The target was the lipocalin-like domain-containing protein from Alistipes.

Target sequence: MRKFCFAAFAAVLIGTTACTPKAPEQFTGKIVDGTMNTVTVESPADGRRVTFTTEDADMQEAYGLLLGNTATVTYRGKLGETTPALKVVTDPAYVTAIGRWVEPNPIDPEQEQGIEIRVNGVAASINMLTLRYEAWELAPEGDRIILSGVSEGSGGPYPFEQTAEIIEMDGKPALKIDAVVLTKKDLI

Starting binder sequence: MKKKVTVEATFEIEDLENGTLTLEKDGNKVEFKLKNGWLYVLVDDEPVAIIKVKDKKMSIFLSIE

Backbone model:
Amino acid sequence: MRKFCFAAFAAVLIGTTACTPKAPEQFTGKIVDGTMNTVTVESPADGRRVTFTTEDADMQEAYGLLLGNTATVTYRGKLGETTPALKVVTDPAYVTAIGRWVEPNPIDPEQEQGIEIRVNGVAASINMLTLRYEAWELAPEGDRIILSGVSEGSGGPYPFEQTAEIIEMDGKPALKIDAVVLTKKDLI
Amino acid sequence: MKKKVTVEATFEIEDLENGTLTLEKDGNKVEFKLKNGWLYVLVDDEPVAIIKVKDKKMSIFLSIE
């Protein structure tokens, strides 16, 4: 525990000899579980799981609490069996990525083909002949995702990895992979 | 608690303002609840997704394993 003073906030605390309150701390990891008023986050560094209560948290930037989404949780004091969250932050791109991204099949345009992006980093192919998508994750730089799987084309199978960019076309999300643009399937 | 379900629904947010949308998929109960600007998706009474509402209409496709 550091002694005292945060210069950025502590201007109003000048002149006290008492130790200052503990600074808020952050816990970052993947969401692995939740209830109506808790979220459980697992650290990638050591696999530690912490359950945070959310009823009093600032949730303005939490966008989506989904399995496998990375959350940064602000708290004070020591981590316990449950710990009250002060704030929860997630990347909204994770929510945007979840779902079906499609194009007309080049050989049979009445059929669709593309990529299904699921929670927990799971991906799957939609009517693809050679590319079998298996996994995805958000790239560190926003609005990009990293897709991976196995190409079953000639000479295969070969592992592959692609970087995709979430873009906007005609006011709707689209997924760009090299020259291919997939649109998010919509049931409205 | 392994849940193997695909949730697919399209709805207007106003239809949830006074109630819960409930459906059954592959032996699982699926519920959509609106609370304080958040959509809760529950499978067999467990939340599997909590999503900030942005629009008057939502189209959800979640595959959970």

All structures and binding effects were predicted computationally, and none was measured by experiment.

## Trial 1: P47F

The edit P47F replaced a proline in binder strand 5 that lay against target T35 and M36. Predicted affinity decreased sharply, and the starting design remained the incumbent. The variant could not be placed reliably on the target, so no new contacts were available to explain the loss.

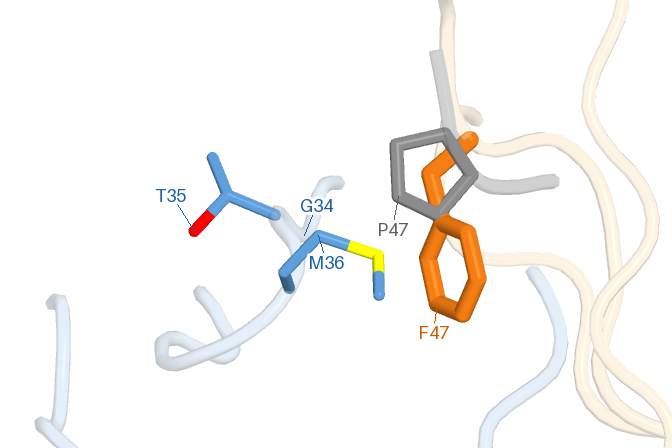
P47F overlaid on the earlier pose, with the old side chain in gray, the new one in orange, and target G34, T35 and M36 in blue. Each close-up shows one of several predicted models, with close polar atoms joined by dashes; the discussion ignores those that don't recur across predictions.

## Trial 2: I50A and S59T

I50A shortened a strand 5 residue that packed against target L65 and shared a backbone hydrogen bond with it. S59T altered a strand 6 serine that grazed target D186 and L187. Together, the edits were expected to hurt binding greatly. No dependable binding mode emerged, and the loss could not be assigned to either edit.

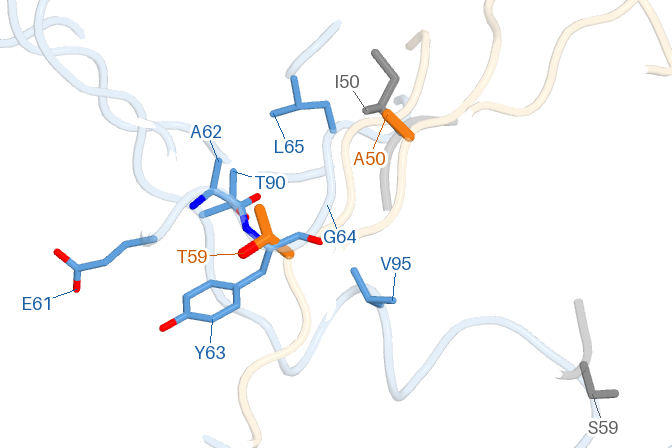
I50A and S59T superimposed on the earlier pose, with target Y63, G64, L65 and V95.

## Trial 3: I50N and S59K

I50N and S59K put an amide in place of the isoleucine against target L65 and a positive charge in place of the serine near target D186 and L187. A large decrease in predicted affinity followed. The binder's placement was uncertain, which left the role of each edit unresolved.

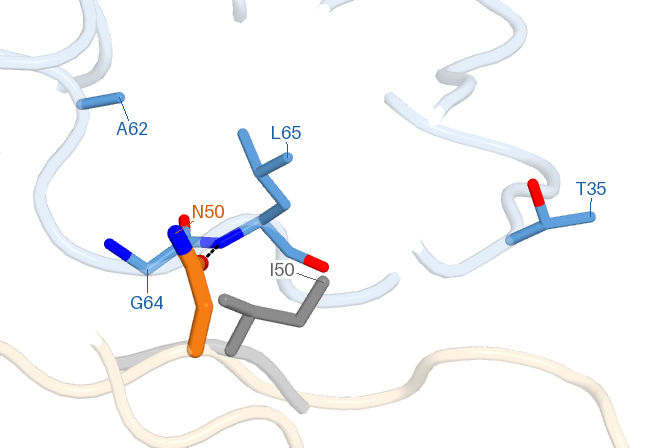
I50N with target T35, A62, G64 and L65.

## Trial 4: I51W and S63Q

I51W enlarged a strand 5 residue in marginal contact with target Y63, G64, L66 and V95. S63Q lengthened a strand 6 serine that lay against target R118 and hydrogen-bonded to it. Predicted affinity decreased steeply, and no reliable complex was obtained. Crowding by either larger side chain was a possible cause.

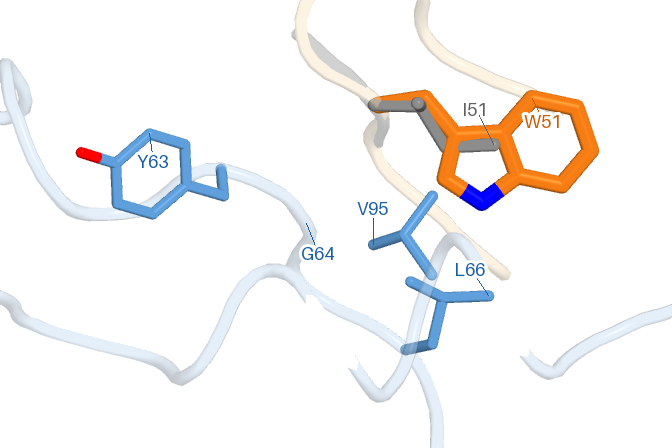
I51W overlaid on the earlier pose beside target Y63, G64, L66 and V95.

## Trial 5: L42Q and F61Y

L42Q replaced a strand 4 leucine that brushed target M36, while F61Y added a hydroxyl to the strand 6 ring resting on target R100 and E116. The pair was expected to hurt substantially. Both edits added polarity, but without a well-defined complex the cause remained unclear.

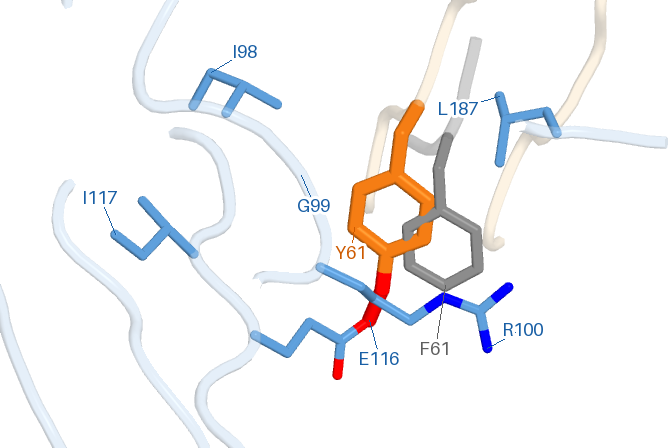
F61Y with target G99, R100, E116 and L187.

## Trial 6: P47F and K52P

P47F, at the proline touching target T35 and M36, was combined with K52P in the same strand. Binder K52 had hydrogen-bonded to the backbone of target Q60, and had both packed against target Y63 and paired with its backbone. Predicted affinity increased, and both edits were carried forward in a new incumbent.

Binder F47 lay against target I31, D33, G34, L66 and L67, a largely nonpolar patch suited to a phenyl ring. Binder P52 still touched target Y63 but lacked the lysine's hydrogen bonds. Elsewhere, binder W38 lost contact with target Y63, and binder K4 gained a salt bridge to target E116 while lying against the like-charged R118. Because P47F alone had hurt, K52P made the difference in this background, perhaps by restricting the strand to a shape that accommodated the ring. K52P was not tested by itself.

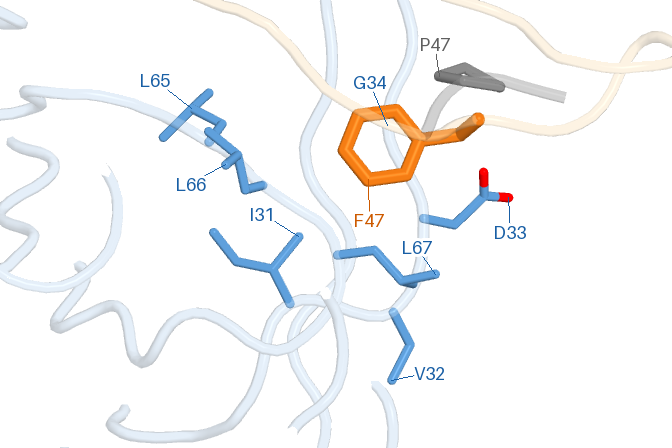
P47F with the old binder overlaid on the new pose, beside target I31, D33, G34, L66 and L67.

## Trial 7: A49F and F61Y

A49F enlarged a strand 5 alanine touching target L66, and F61Y modified the ring that now contacted target G99, R100, E116 and D186. Relative to the new incumbent, predicted affinity decreased.

Binder F49 reached target I188 as well as L66, and binder Y61 hydrogen-bonded to target E116 but left G99. Binder W38 and I50 lost their packing against target M59 and G34, respectively, and the backbone hydrogen bond between binder S63 and target V119 disappeared. These scattered losses may have outweighed the local gains.

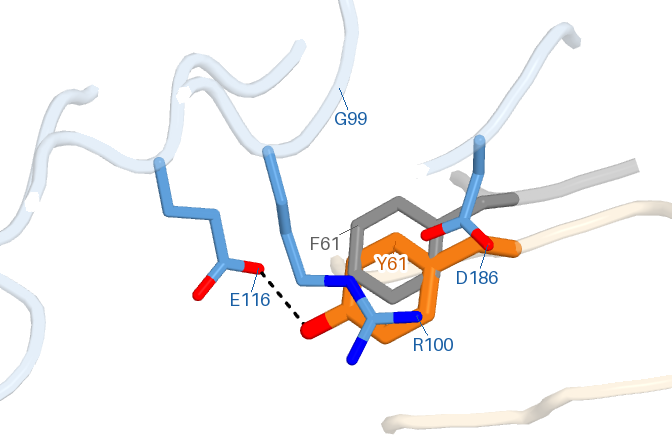
F61Y among target G99, R100, E116 and D186.

## Trial 8: F47Y

F47Y added a hydroxyl to the binder ring seated on target I31, D33, G34, L66 and L67. This was expected to hurt binding severely. The variant had no reliable position on the target. One plausible reason was that the patch offered the hydroxyl too little room or no hydrogen-bond partner.

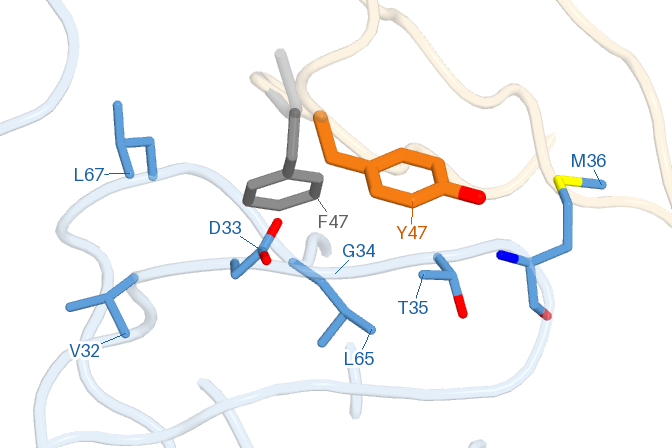
F47Y superimposed on the earlier pose near target D33, G34, L65 and L67.

## Trial 9: I50Y and P52A

I50Y replaced the isoleucine against target G34 and L65, and P52A replaced the proline against target Y63. Predicted affinity decreased markedly, and the complex could not be modelled with confidence. Excess bulk at binder position 50 or a looser backbone at 52 could have been responsible, but the trial did not separate them.

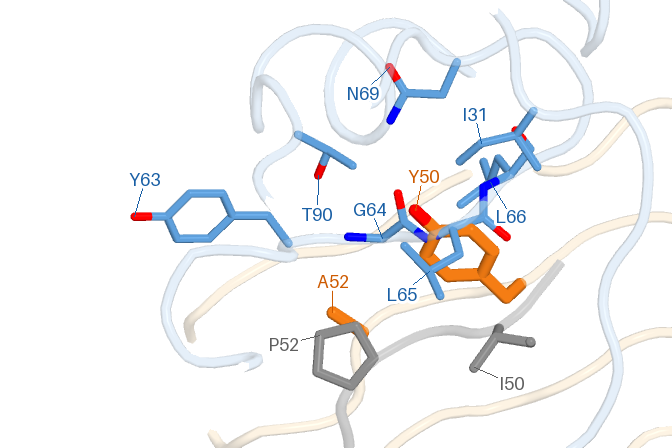
I50Y and P52A overlaid on the earlier pose, with target Y63, G64, L65 and L66.

## Trial 10: F61M

F61M substituted a flexible side chain for the ring contacting target G99, R100, E116 and D186. The result was a decrease in predicted affinity. Binder M61 kept those contacts except E116, which also lost its salt bridge with binder K4. Binder F47 and I50 no longer touched target L66 and G34, respectively. Hydrophobicity alone seemed insufficient to replace the flat ring.

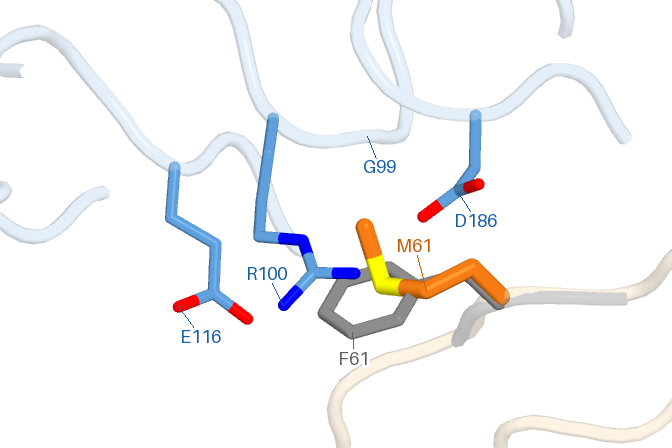
F61M beside target G99, R100, E116 and D186.

## Trial 11: K4R and E8M

K4R changed the loop lysine that formed a salt bridge with target E116 beside R118. E8M replaced a strand 1 glutamate that paired with target R100 near the like-charged D186. The combination was expected to hurt.

Binder R4 retained the lysine's contacts, while binder M8 packed against target R100 and L187. Binder E65 gained contact with target V122, and binder I50 lost target G34. Giving up the salt bridge to R100 may have cost more than the packing returned, although neither edit was isolated.

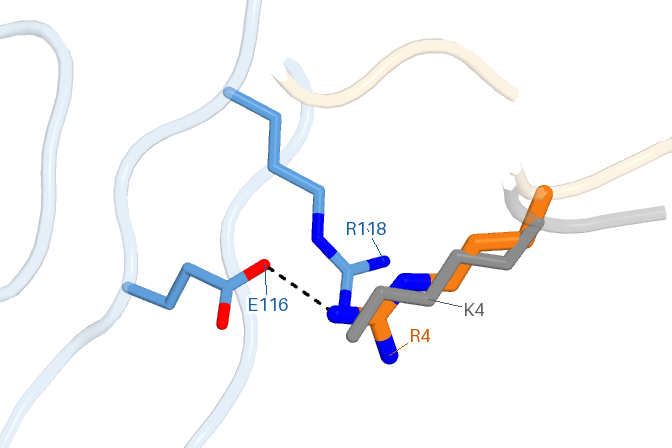
K4R with target E116 and R118.

## Trial 12: F61N

F61N exchanged the ring on target G99, R100, E116 and D186 for a small amide. Predicted affinity decreased. Binder N61 made only glancing contact with target I98, G99, R100 and E116, and binder K4 lost its salt bridge to E116. Asparagine was probably too small and polar to cover this surface.

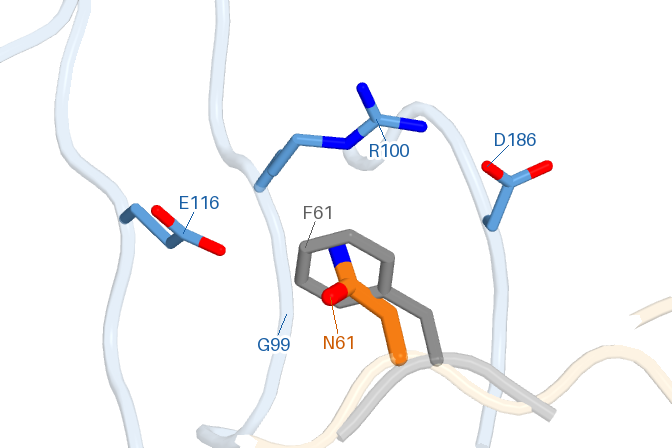
F61N near target G99, R100, E116 and D186.

## Trial 13: F61D

F61D placed a negative charge where the same ring met target G99, R100, E116 and D186. The decrease in predicted affinity was large. Binder D61 formed a salt bridge with target R100 and touched L187, and binder E65 reached target V122. The ion pair apparently could not repay the loss of aromatic packing and the cost of bringing a carboxylate into a site that also held acidic residues.

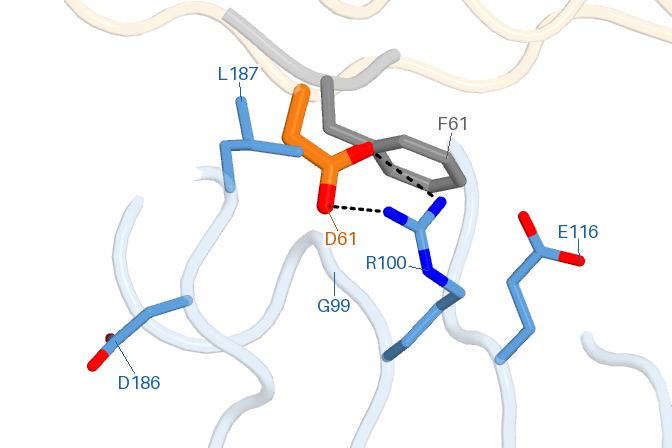
F61D with target G99, R100, E116, D186 and L187.

## Trial 14: I50A

I50A trimmed the strand 5 isoleucine that touched target G34 and L65 and paired with the L65 backbone. The edit was expected to help, and it joined P47F and K52P in the incumbent.

Binder A50 kept both the hydrogen bond and the packing with target L65. Binder W38 and F47 now also reached L65, while F47 left target I31 and L66. The smaller side chain may have let these aromatic residues close around the leucine. The large loss in trial 2 had involved the same edit, but with S59T and without P47F and K52P, suggesting that context mattered.

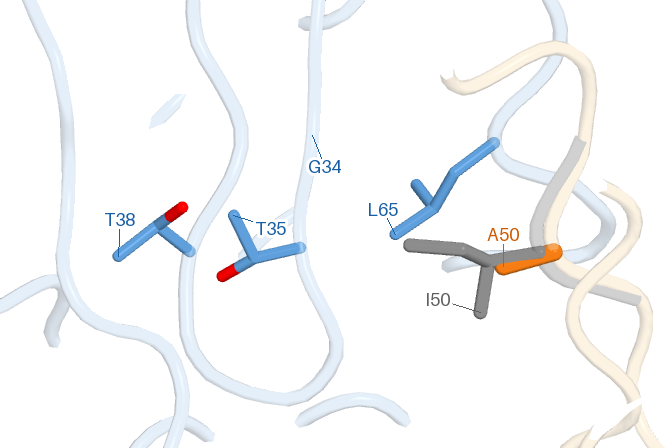
I50A beside target G34, T35, T38 and L65.

## Trial 15: K35L

K35L replaced a strand 3 lysine that lay along target M36 and hydrogen-bonded to N37. Predicted affinity decreased against the updated incumbent. Binder L35 preserved the M36 contact but had no side-chain donor, and binder I64 lost contact with target V119. Lysine probably suited this site because it offered both a nonpolar stem and a polar tip.

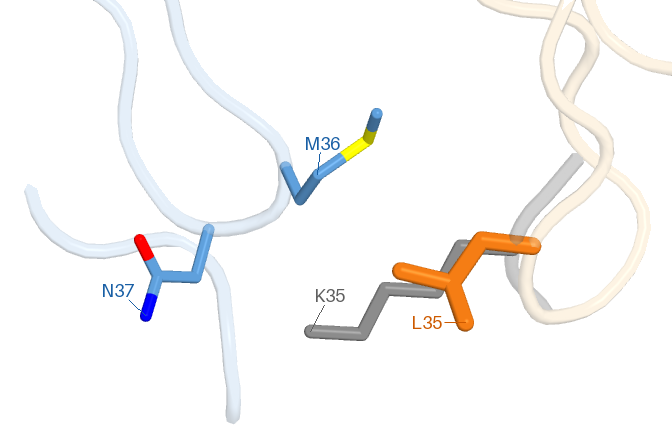
K35L with target M36 and N37.

## Trial 16: K4R and M58F

K4R, at the lysine paired with target E116 and resting on R118, was combined with M58F, at a strand 6 position without persistent target contact. These edits were expected to hurt.

Binder R4 stayed against the like-charged R118 but lacked the salt bridge, and binder S63 lost its hydrogen bond to target E116. Binder F58 made no lasting contact. Poorer engagement of E116 was a likely cause, though R4 had kept that bridge in trial 11 and an indirect effect of M58F remained possible.

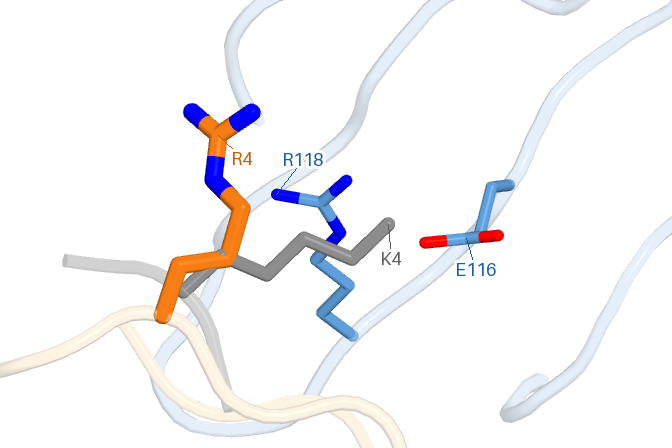
K4R beside target E116 and R118.

## Trial 17: L34V and L42F

L34V in strand 3 and L42F in strand 4 changed leucines that did not consistently touch the target in the incumbent. Predicted affinity was essentially unchanged, and neither edit was kept. Binder F42 reached target M36, while binder V34 stayed out of the interface. Binder K33, K35 and Y40 already contacted M36, so further packing there may have added little.

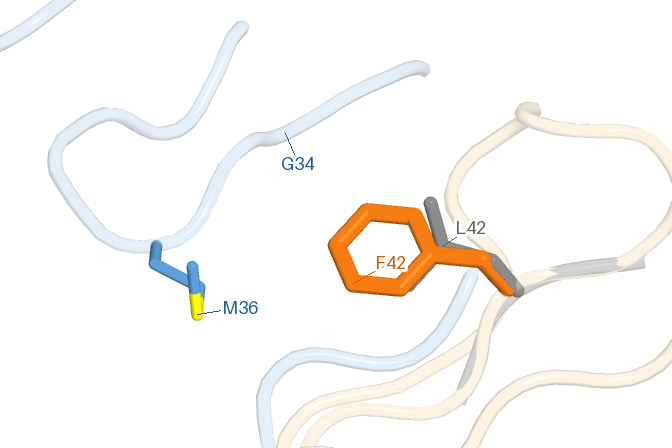
L42F with target G34 and M36.

## Trial 18: K33M and S63K

K33M replaced a strand 3 lysine lying against target M36. S63K replaced the serine that hydrogen-bonded to target E116, touched R118 and paired with the V119 backbone. Predicted affinity decreased greatly.

Binder M33 still touched target M36. Binder K63 formed a salt bridge with target E116 but sat against the positive R118 and lost the backbone pairing. Binder K4 and I64 lost contact with target R118 and V119, respectively, while binder I51 and L62 gained target I188. Repulsion and displacement of strand 6 offered a plausible explanation, but the edits were not tested separately.

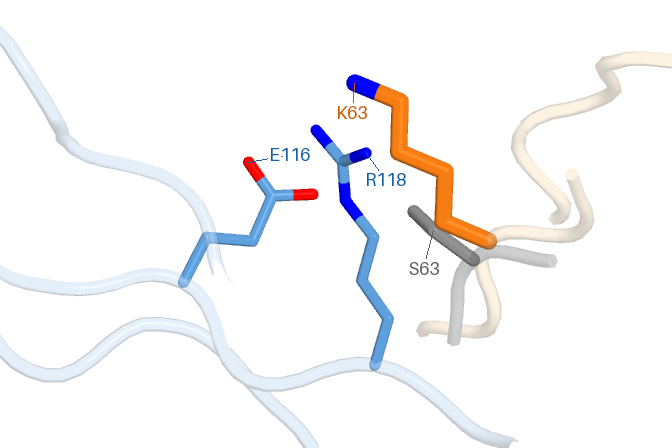
S63K near target E116 and R118.

## The final design and what the predictions favored

The best design was the incumbent from trial 14, which carried P47F, I50A and K52P. Its predicted affinity was far higher than that of the starting design, and its interface was modelled with confidence.

Final binder sequence: MKKKVTVEATFEIEDLENGTLTLEKDGNKVEFKLKNGWLYVLVDDEFVAAIPVKDKKMSIFLSIE

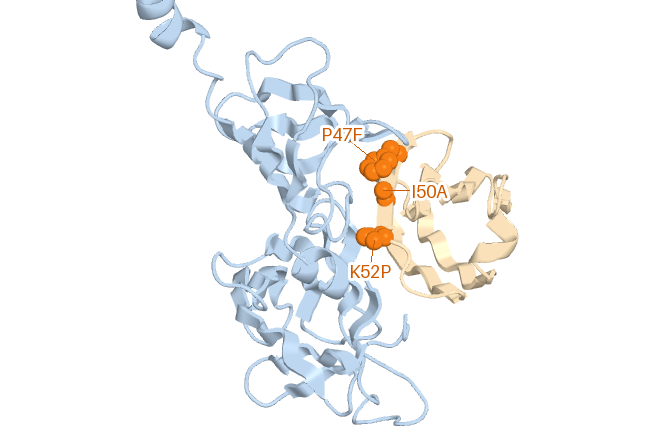
The final complex, with the target in pale blue, the binder in pale orange, and the P47F, I50A and K52P side chains as orange spheres.

The predictions favored a binder strand running along the target's Y63 to L67 loop, with backbone hydrogen bonds from binder V48 and A50 to target L67 and L65. On that strand they favored phenylalanine over tyrosine at 47, accompanied by proline at 52, and a small alanine at 50. Binder W38 added aromatic packing against target M59, A62 and L65. Binder K33, K35 and Y40 gathered around target M36, and position 35 did better with lysine, which hydrogen-bonded to target N37, than with leucine.

At the target's charged surface of R100, E116 and R118, the predictions preferred phenylalanine at binder position 61 to methionine, asparagine and especially aspartate. The best design also kept salt bridges from binder K4, E8 and E65 to target E116, R100 and R118, respectively, and a small serine at 63 paired with the backbone of target V119. Support for binder K4, E8 and S63 came only from paired edits, and E65 was never varied. Overall, the predictions argued against adding a hydroxyl at 47, removing the ring at 61 and, less certainly, placing long side chains at 63 or gaining a local contact at the expense of backbone pairing.